# Substitutions in a minibinder against a DUF3572 protein

The target is a DUF3572 domain-containing protein from Rhodobacterales.

Target sequence: MKNKEYAEVKALEALNWLSKNPDRLADFLHLNGASISDIFERSKDPEFLVFIIEYCLSSDEIAIECSYALSIKPEELMEILSLLPGGDSYNWT

Starting binder sequence: SRVRELFRRAPHLFPSLLAGLAHAYLEEAERRGESLEAAFERFRREAYNGFGGKEDVDRIEREIRRAL

All structures and binding effects described here are inferred by computation, and none is observed experimentally.

## Helix 3 and the contacts around target Leu12

The first design makes three binder substitutions: Arg31→Glu in helix 2, and Ala38→Ser and Glu46→Asp in helix 3. Predicted affinity rises sharply, and all three are carried forward. Positions 31 and 38 have no stable contact with the target, before or after. Asp46 still rests against target Ser37 and Phe40, but no longer sits close to target Glu41. The shorter side chain may ease repulsion between the two acids, though its share of the gain is unknown.

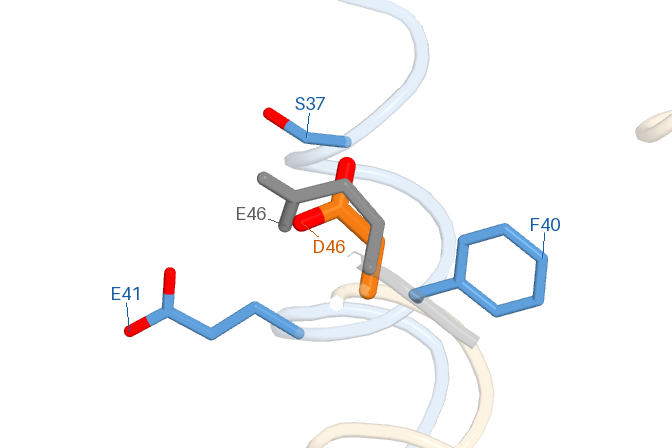
Glu46→Asp beside target Ser37, Phe40 and Glu41, with the old side chain gray, the new one orange and target residues blue. Here and below, any dashes link polar atoms that lie close in one sampled model; the text counts only contacts that most of the models share.

With Leu6→Ala, Leu13→Ala and Ala47→Ser, one in each helix, predicted affinity falls far below that of the best design so far. Position 6 keeps target Glu8 but loses Leu12. Binder Leu13 covers target Leu12, Glu13 and Asn16, whereas alanine only grazes Asn16. Ser47 remains on target Phe40. Trimming both leucines probably strips hydrophobic cover from target Leu12.

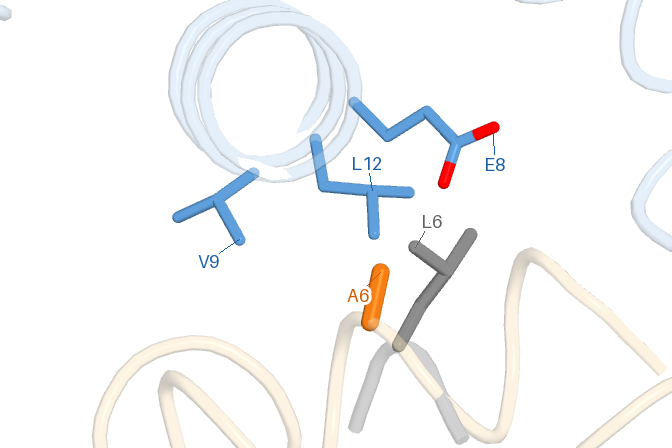
Leu6→Ala with target Glu8, Val9 and Leu12.

Arg9→Leu at the end of helix 1, Ala10→Phe in the following loop and Leu18→Phe in helix 2 give a design that underperforms badly in silico. Leucine cannot replace the arginine's salt bridge to target Glu5, and Phe10 lies against that acid instead. Position 18 loses target Phe40, and the unchanged binder Leu13 loses its packing. The added bulk may shift how the binder sits.

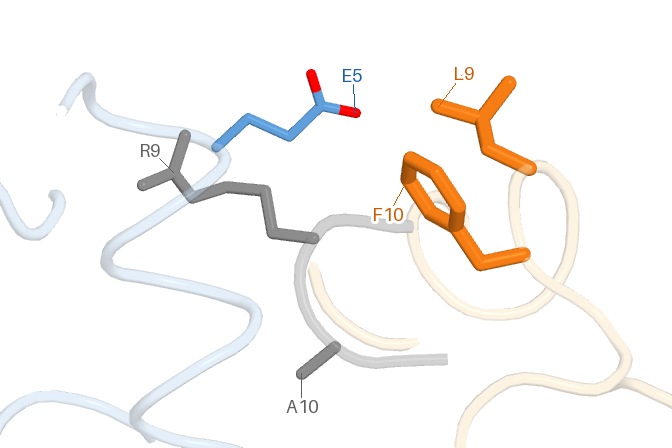
Arg9→Leu and Ala10→Phe near target Glu5, with the old binder laid onto the new pose.

The next design combines Glu5→Pro in helix 1, Ala10→Ile in the loop and Leu21→Met in helix 2. Predicted affinity falls steeply. Ile10 gains packing on target Val9 and Leu12, and Met21 trades target Ser19 for Ile36 while keeping Ile39 and Phe40. However, binder Arg2 loses its salt bridge to target Glu8, and binder Leu6 comes away from target Glu8 and Leu12. Proline lacks a backbone hydrogen-bond donor and may distort helix 1.

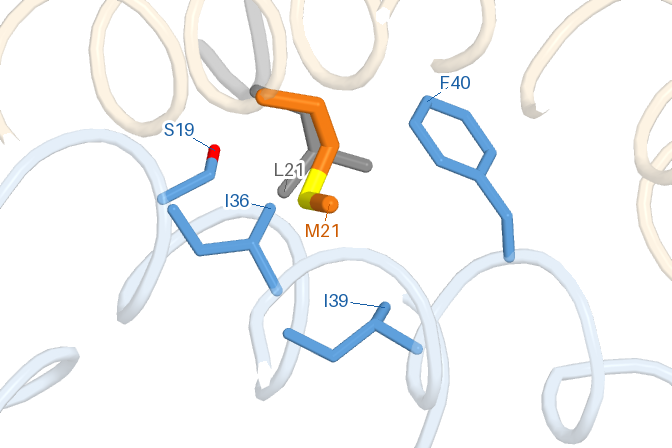
Leu21→Met with target Ser19, Ile36, Ile39 and Phe40.

## The patches at target Phe40, Asn16 and Leu12

Phe7→Ala in helix 1, Tyr25→His in helix 2 and Asp46→Asn in helix 3 together underperform in silico. Ala7 gives up a marginal contact with target Leu12, and Asn46 adds a hydrogen bond to target Ser37. His25 keeps target Ile36 but loses Phe40, as does the unchanged binder Leu18. Thinner cover on that aromatic ring may outweigh the new bond.

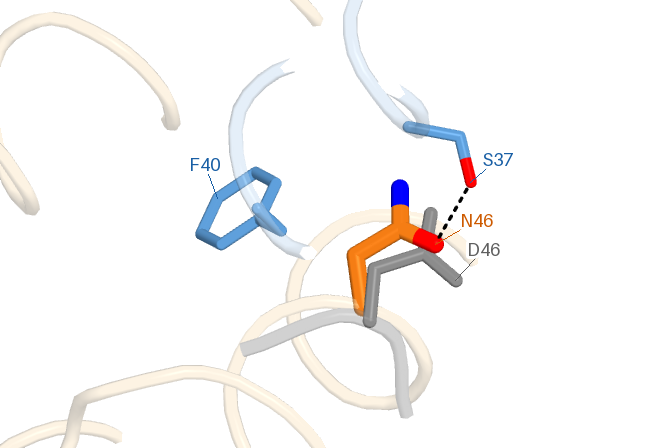
Asp46→Asn beside target Ser37 and Phe40.

When Leu17→Lys and Ala19→Asp in helix 2 accompany Asp46→Ser, predicted affinity falls a long way. The variant has no reliably modelled placement, so its contacts cannot be read. In the best design so far, binder Leu17 lies on target Leu15 and makes a backbone hydrogen bond to Asn16, while binder Ala19 just brushes target Lys20. A charge on the nonpolar Leu15 surface is one plausible cost.

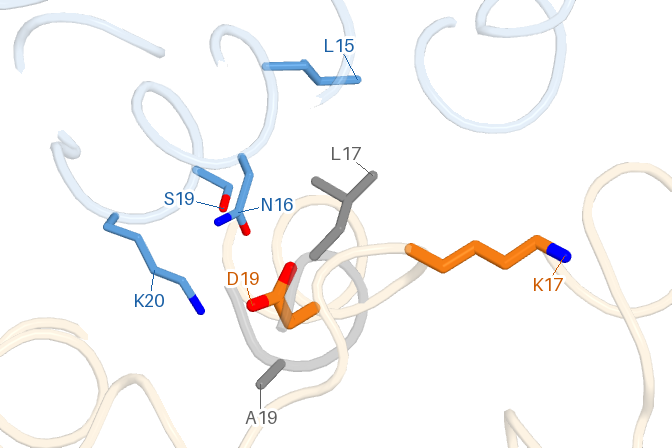
Leu17→Lys and Ala19→Asp near target Leu15, Asn16, Ser19 and Lys20, with the variant laid onto the earlier design's pose.

A design with Phe7→Leu, Pro15→Asn and Glu41→Arg, in binder helices 1, 2 and 3 respectively, outperforms the best design so far in silico. All three are kept. Leu7 packs against target Leu12, which the phenylalanine hardly reaches. Binder Val3 also meets that leucine, and binder Arg2 gains a salt bridge to target Glu5. Helix 1 may be better seated, but positions 15 and 41 could contribute indirectly despite having no lasting target contact.

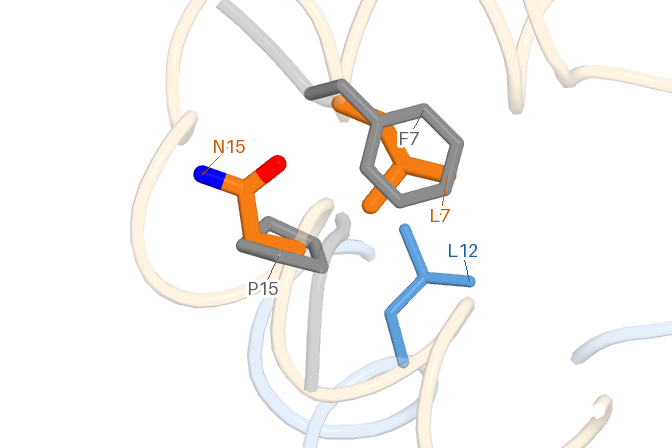
Phe7→Leu and Pro15→Asn, with target Leu12.

## Binder position 13 and the target helix beneath it

On its own, Leu13→Lys in helix 2 makes predicted affinity fall sharply. The lysine forms a salt bridge with target Glu13 but gives up the leucine's packing on target Leu12 and Asn16. An exposed ion pair competes with water and seems a poor exchange for that close nonpolar fit.

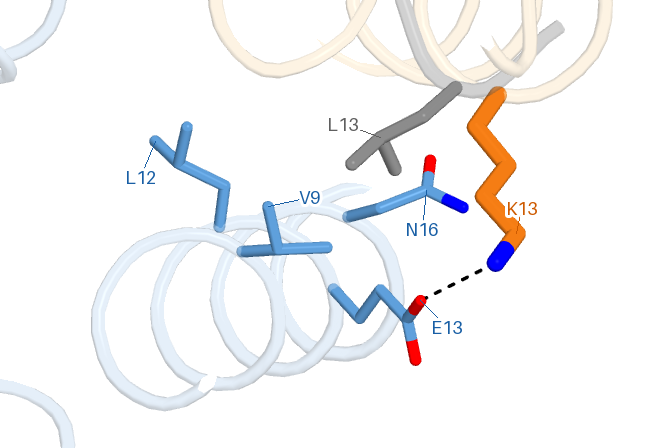
Leu13→Lys with target Val9, Leu12, Glu13 and Asn16.

Leu13→Phe, also alone, underperforms by a wide margin in silico. The ring touches target Leu12, Glu13 and Asn16, just as leucine does, so the local contacts do not explain the loss. Farther away, binder Arg42 loses its hydrogen bond to target Ser37, as it does with Lys13. With alanine, lysine and phenylalanine all in poorer designs, the site appears to need leucine's size and shape as well as its hydrophobicity.

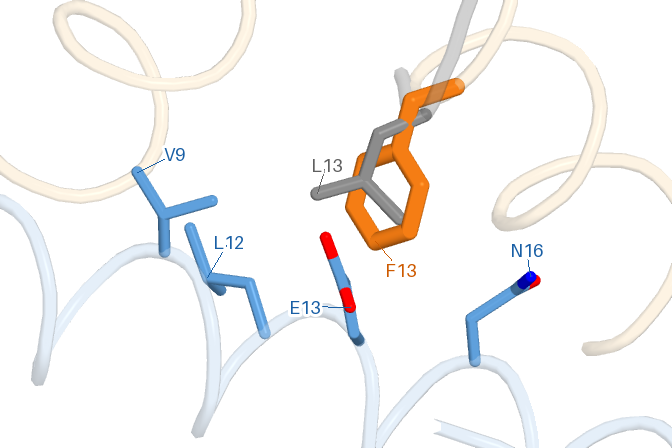
Leu13→Phe with target Val9, Leu12, Glu13 and Asn16.

## The surface from target Ile36 to Lys44

Leu7→Lys in helix 1, His23→Phe in helix 2 and Gly50→Ala in helix 3 bring a large fall in predicted affinity. Ala50 packs on target Phe40, which glycine only skims, and position 23 stays clear of the target. Lys7 loses target Leu12, and binder Val3 and Arg2 lose contacts too. A charged residue at position 7 may unseat helix 1.

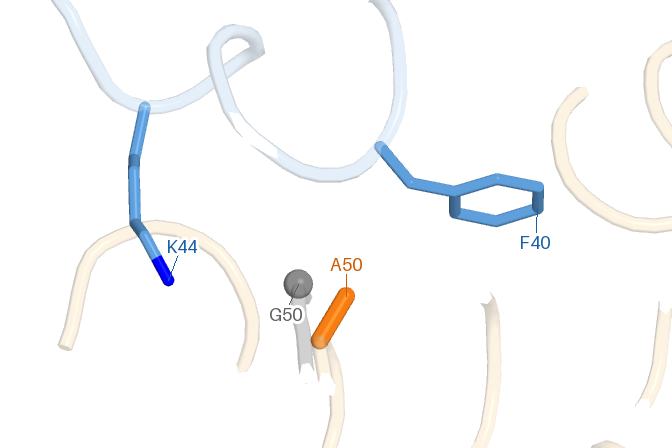
Gly50→Ala near target Phe40 and Lys44.

Another design pairs Leu21→Ile in helix 2 with Ala47→Leu and Phe51→Tyr in helix 3. It underperforms heavily in silico. All three new side chains touch target Phe40, but position 21 loses target Ser19 and position 51 loses Ser43. Binder Tyr25 also comes away from target Ser37 and Phe40. The larger Leu47 may crowd the ring, or the branching of Ile21 may fit less well.

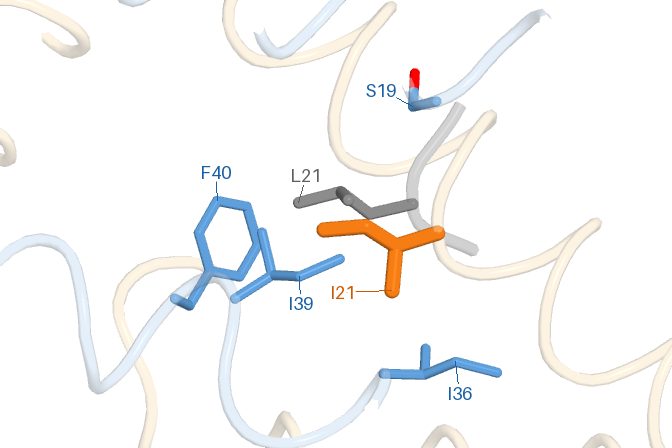
Leu21→Ile with target Ser19, Ile36, Ile39 and Phe40.

Tyr25→Leu and Glu28→Asn in helix 2 come next, with Phe51→His. Predicted affinity falls steeply, and the binder's position is too uncertain to assign contacts. In the best design so far, Tyr25 spans target Ile36, Ser37 and Phe40, Glu28 rests on Ile36, and Phe51 meets Phe40 and Ser43. Replacing both large rings may remove too much cover from this patch.

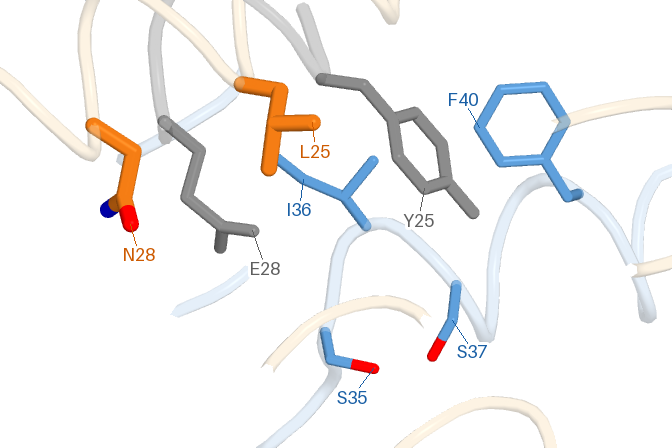
Tyr25→Leu and Glu28→Asn near target Ser35, Ile36, Ser37 and Phe40.

With Glu28→Asp in helix 2, and Arg42→Lys and Phe51→Tyr in helix 3, predicted affinity holds about level, and the substitutions are not kept. Asp28 stays on target Ile36. Lys42 loses the hydrogen bond to target Ser37, while Tyr51 keeps its packing and adds a bond to target Ser43. These changes may cancel. Tyrosine seems tolerable here, which points toward Ile21 or Leu47 as the earlier cost.

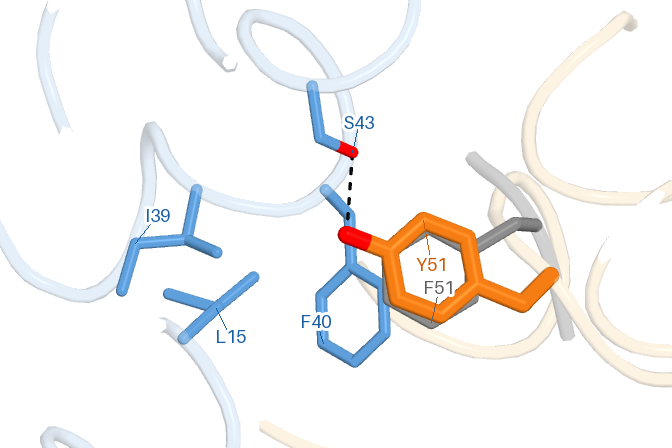
Phe51→Tyr with target Leu15, Ile39, Phe40 and Ser43.

Val3→Leu in helix 1, joined by Asp46→Glu and Ala47→Phe in helix 3, strongly underperforms in silico. Leu3 keeps target Ser43 but loses Leu12. Binder Arg2 loses its bridge to target Glu5 and sits near the like charge of target Lys4. Glu46 remains on target Phe40, yet Phe47 scarcely touches it, suggesting that a large side chain fits poorly where alanine packs well.

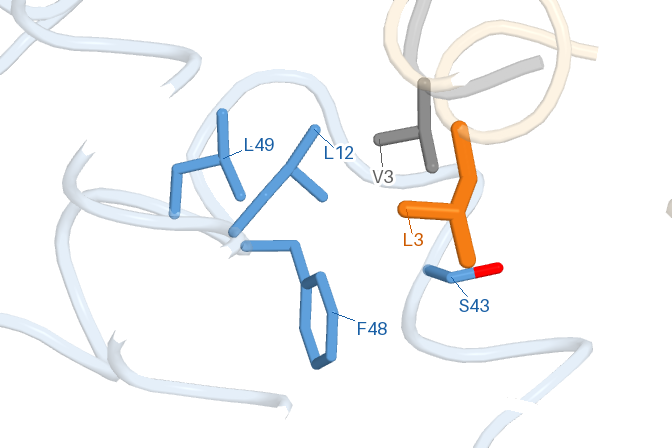
Val3→Leu with target Leu12, Ser43, Phe48 and Leu49.

## The loop after helix 1 and the flanking helices

The single substitution Ala10→Asn raises predicted affinity and is carried forward. Ala10 has no consistent target contact, and Asn10 only brushes target Val9. Elsewhere, binder Leu18 loses target Phe40, binder Phe51 loses Ser43, and binder Asn49 loses a backbone hydrogen bond to Lys44. The contacts do not account for the gain. Asparagine often suits turns and may stabilize this loop.

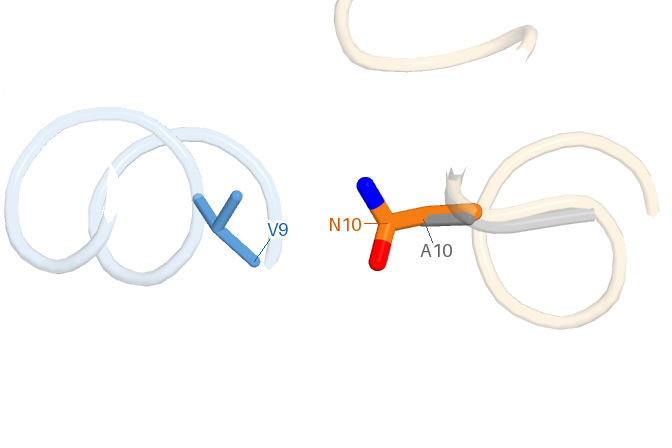
Ala10→Asn near target Val9.

Leu21→Phe and Glu27→Met in helix 2, together with Phe51→Leu, underperform the best design so far in silico. Phe21 retains the leucine's partners and adds target Leu15 and Ile36. Met27 stays on target Pro22, and Leu51 on Phe40. The loss has no clear source in these contacts, and touching more residues need not mean a better fit.

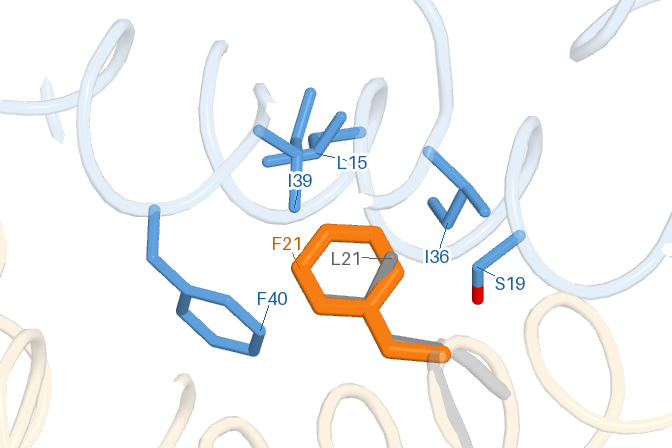
Leu21→Phe with target Leu15, Ser19, Ile36, Ile39 and Phe40.

Aromatic rings enter helix 1, the loop and helix 2 through Val3→Tyr, Asn10→Phe and Leu17→Tyr. Predicted affinity falls markedly. Tyr3 keeps target Leu12 and Ser43, and Phe10 packs on target Val9. Tyr17 retains target Leu15 and the backbone bond to Asn16, but no longer packs on Asn16. Binder Ser16 loses its backbone bond to target Lys20, and binder Arg42 its bond to Ser37. The rings may push the binder out of register.

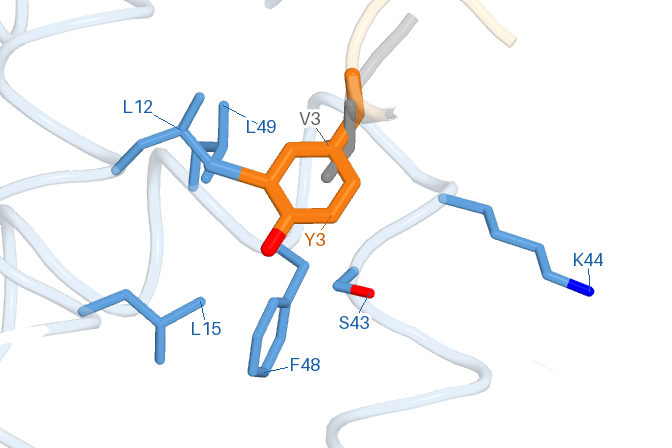
Val3→Tyr with target Leu12, Leu15, Ser43, Lys44, Phe48 and Leu49.

## What the target wants from a binder

The best design overall carries Phe7→Leu, Ala10→Asn, Pro15→Asn, Arg31→Glu, Ala38→Ser, Glu41→Arg and Glu46→Asp. It far outperforms the starting binder in silico, with a confidently modelled interface.

Final binder sequence: SRVRELLRRNPHLFNSLLAGLAHAYLEEAEERGESLESAFRRFRRDAYNGFGGKEDVDRIEREIRRAL

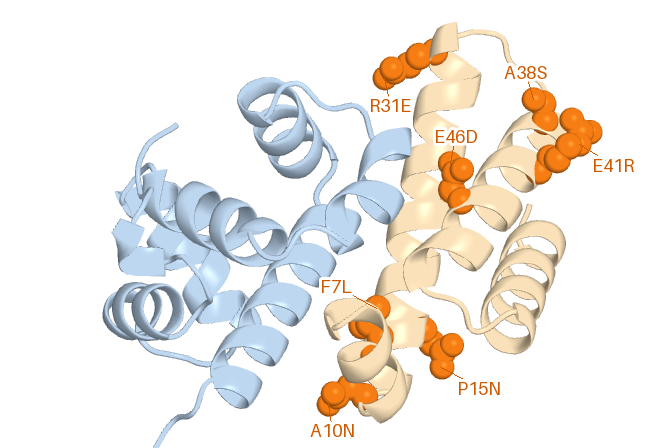
The whole final complex, with the target pale blue, the binder pale orange and side chains that differ from the start as orange spheres.

The predictions favor close nonpolar cover on two patches. Around target Leu12 and Leu15, this comes from binder Val3, Leu6, Leu7, Leu13 and Leu17. The evidence is clearest for Leu13, where either single replacement is very costly. Around target Ile36, Ile39 and Phe40, the favored set is binder Leu21, a large aromatic at 25, a small alanine at 47 and phenylalanine or possibly tyrosine at 51. Binder Phe43 also packs there but is untested.

At the edges, the best model pairs binder Arg2 and Arg9 with target Glu5, and Arg2 also with Glu8. Binder Ser16 hydrogen-bonds to target Asn16 and Lys20. Asparagine is favored at loop position 10, and a short aspartate accompanies the gains at 46.

The predictions argue against lysine at binder positions 7, 13 and 17, proline within helix 1, and bulky hydrophobic residues at 3, 10 and 47. Apart from Leu13 and Asn10, these preferences rest on combined substitutions or modelled contacts and remain tentative for any one position.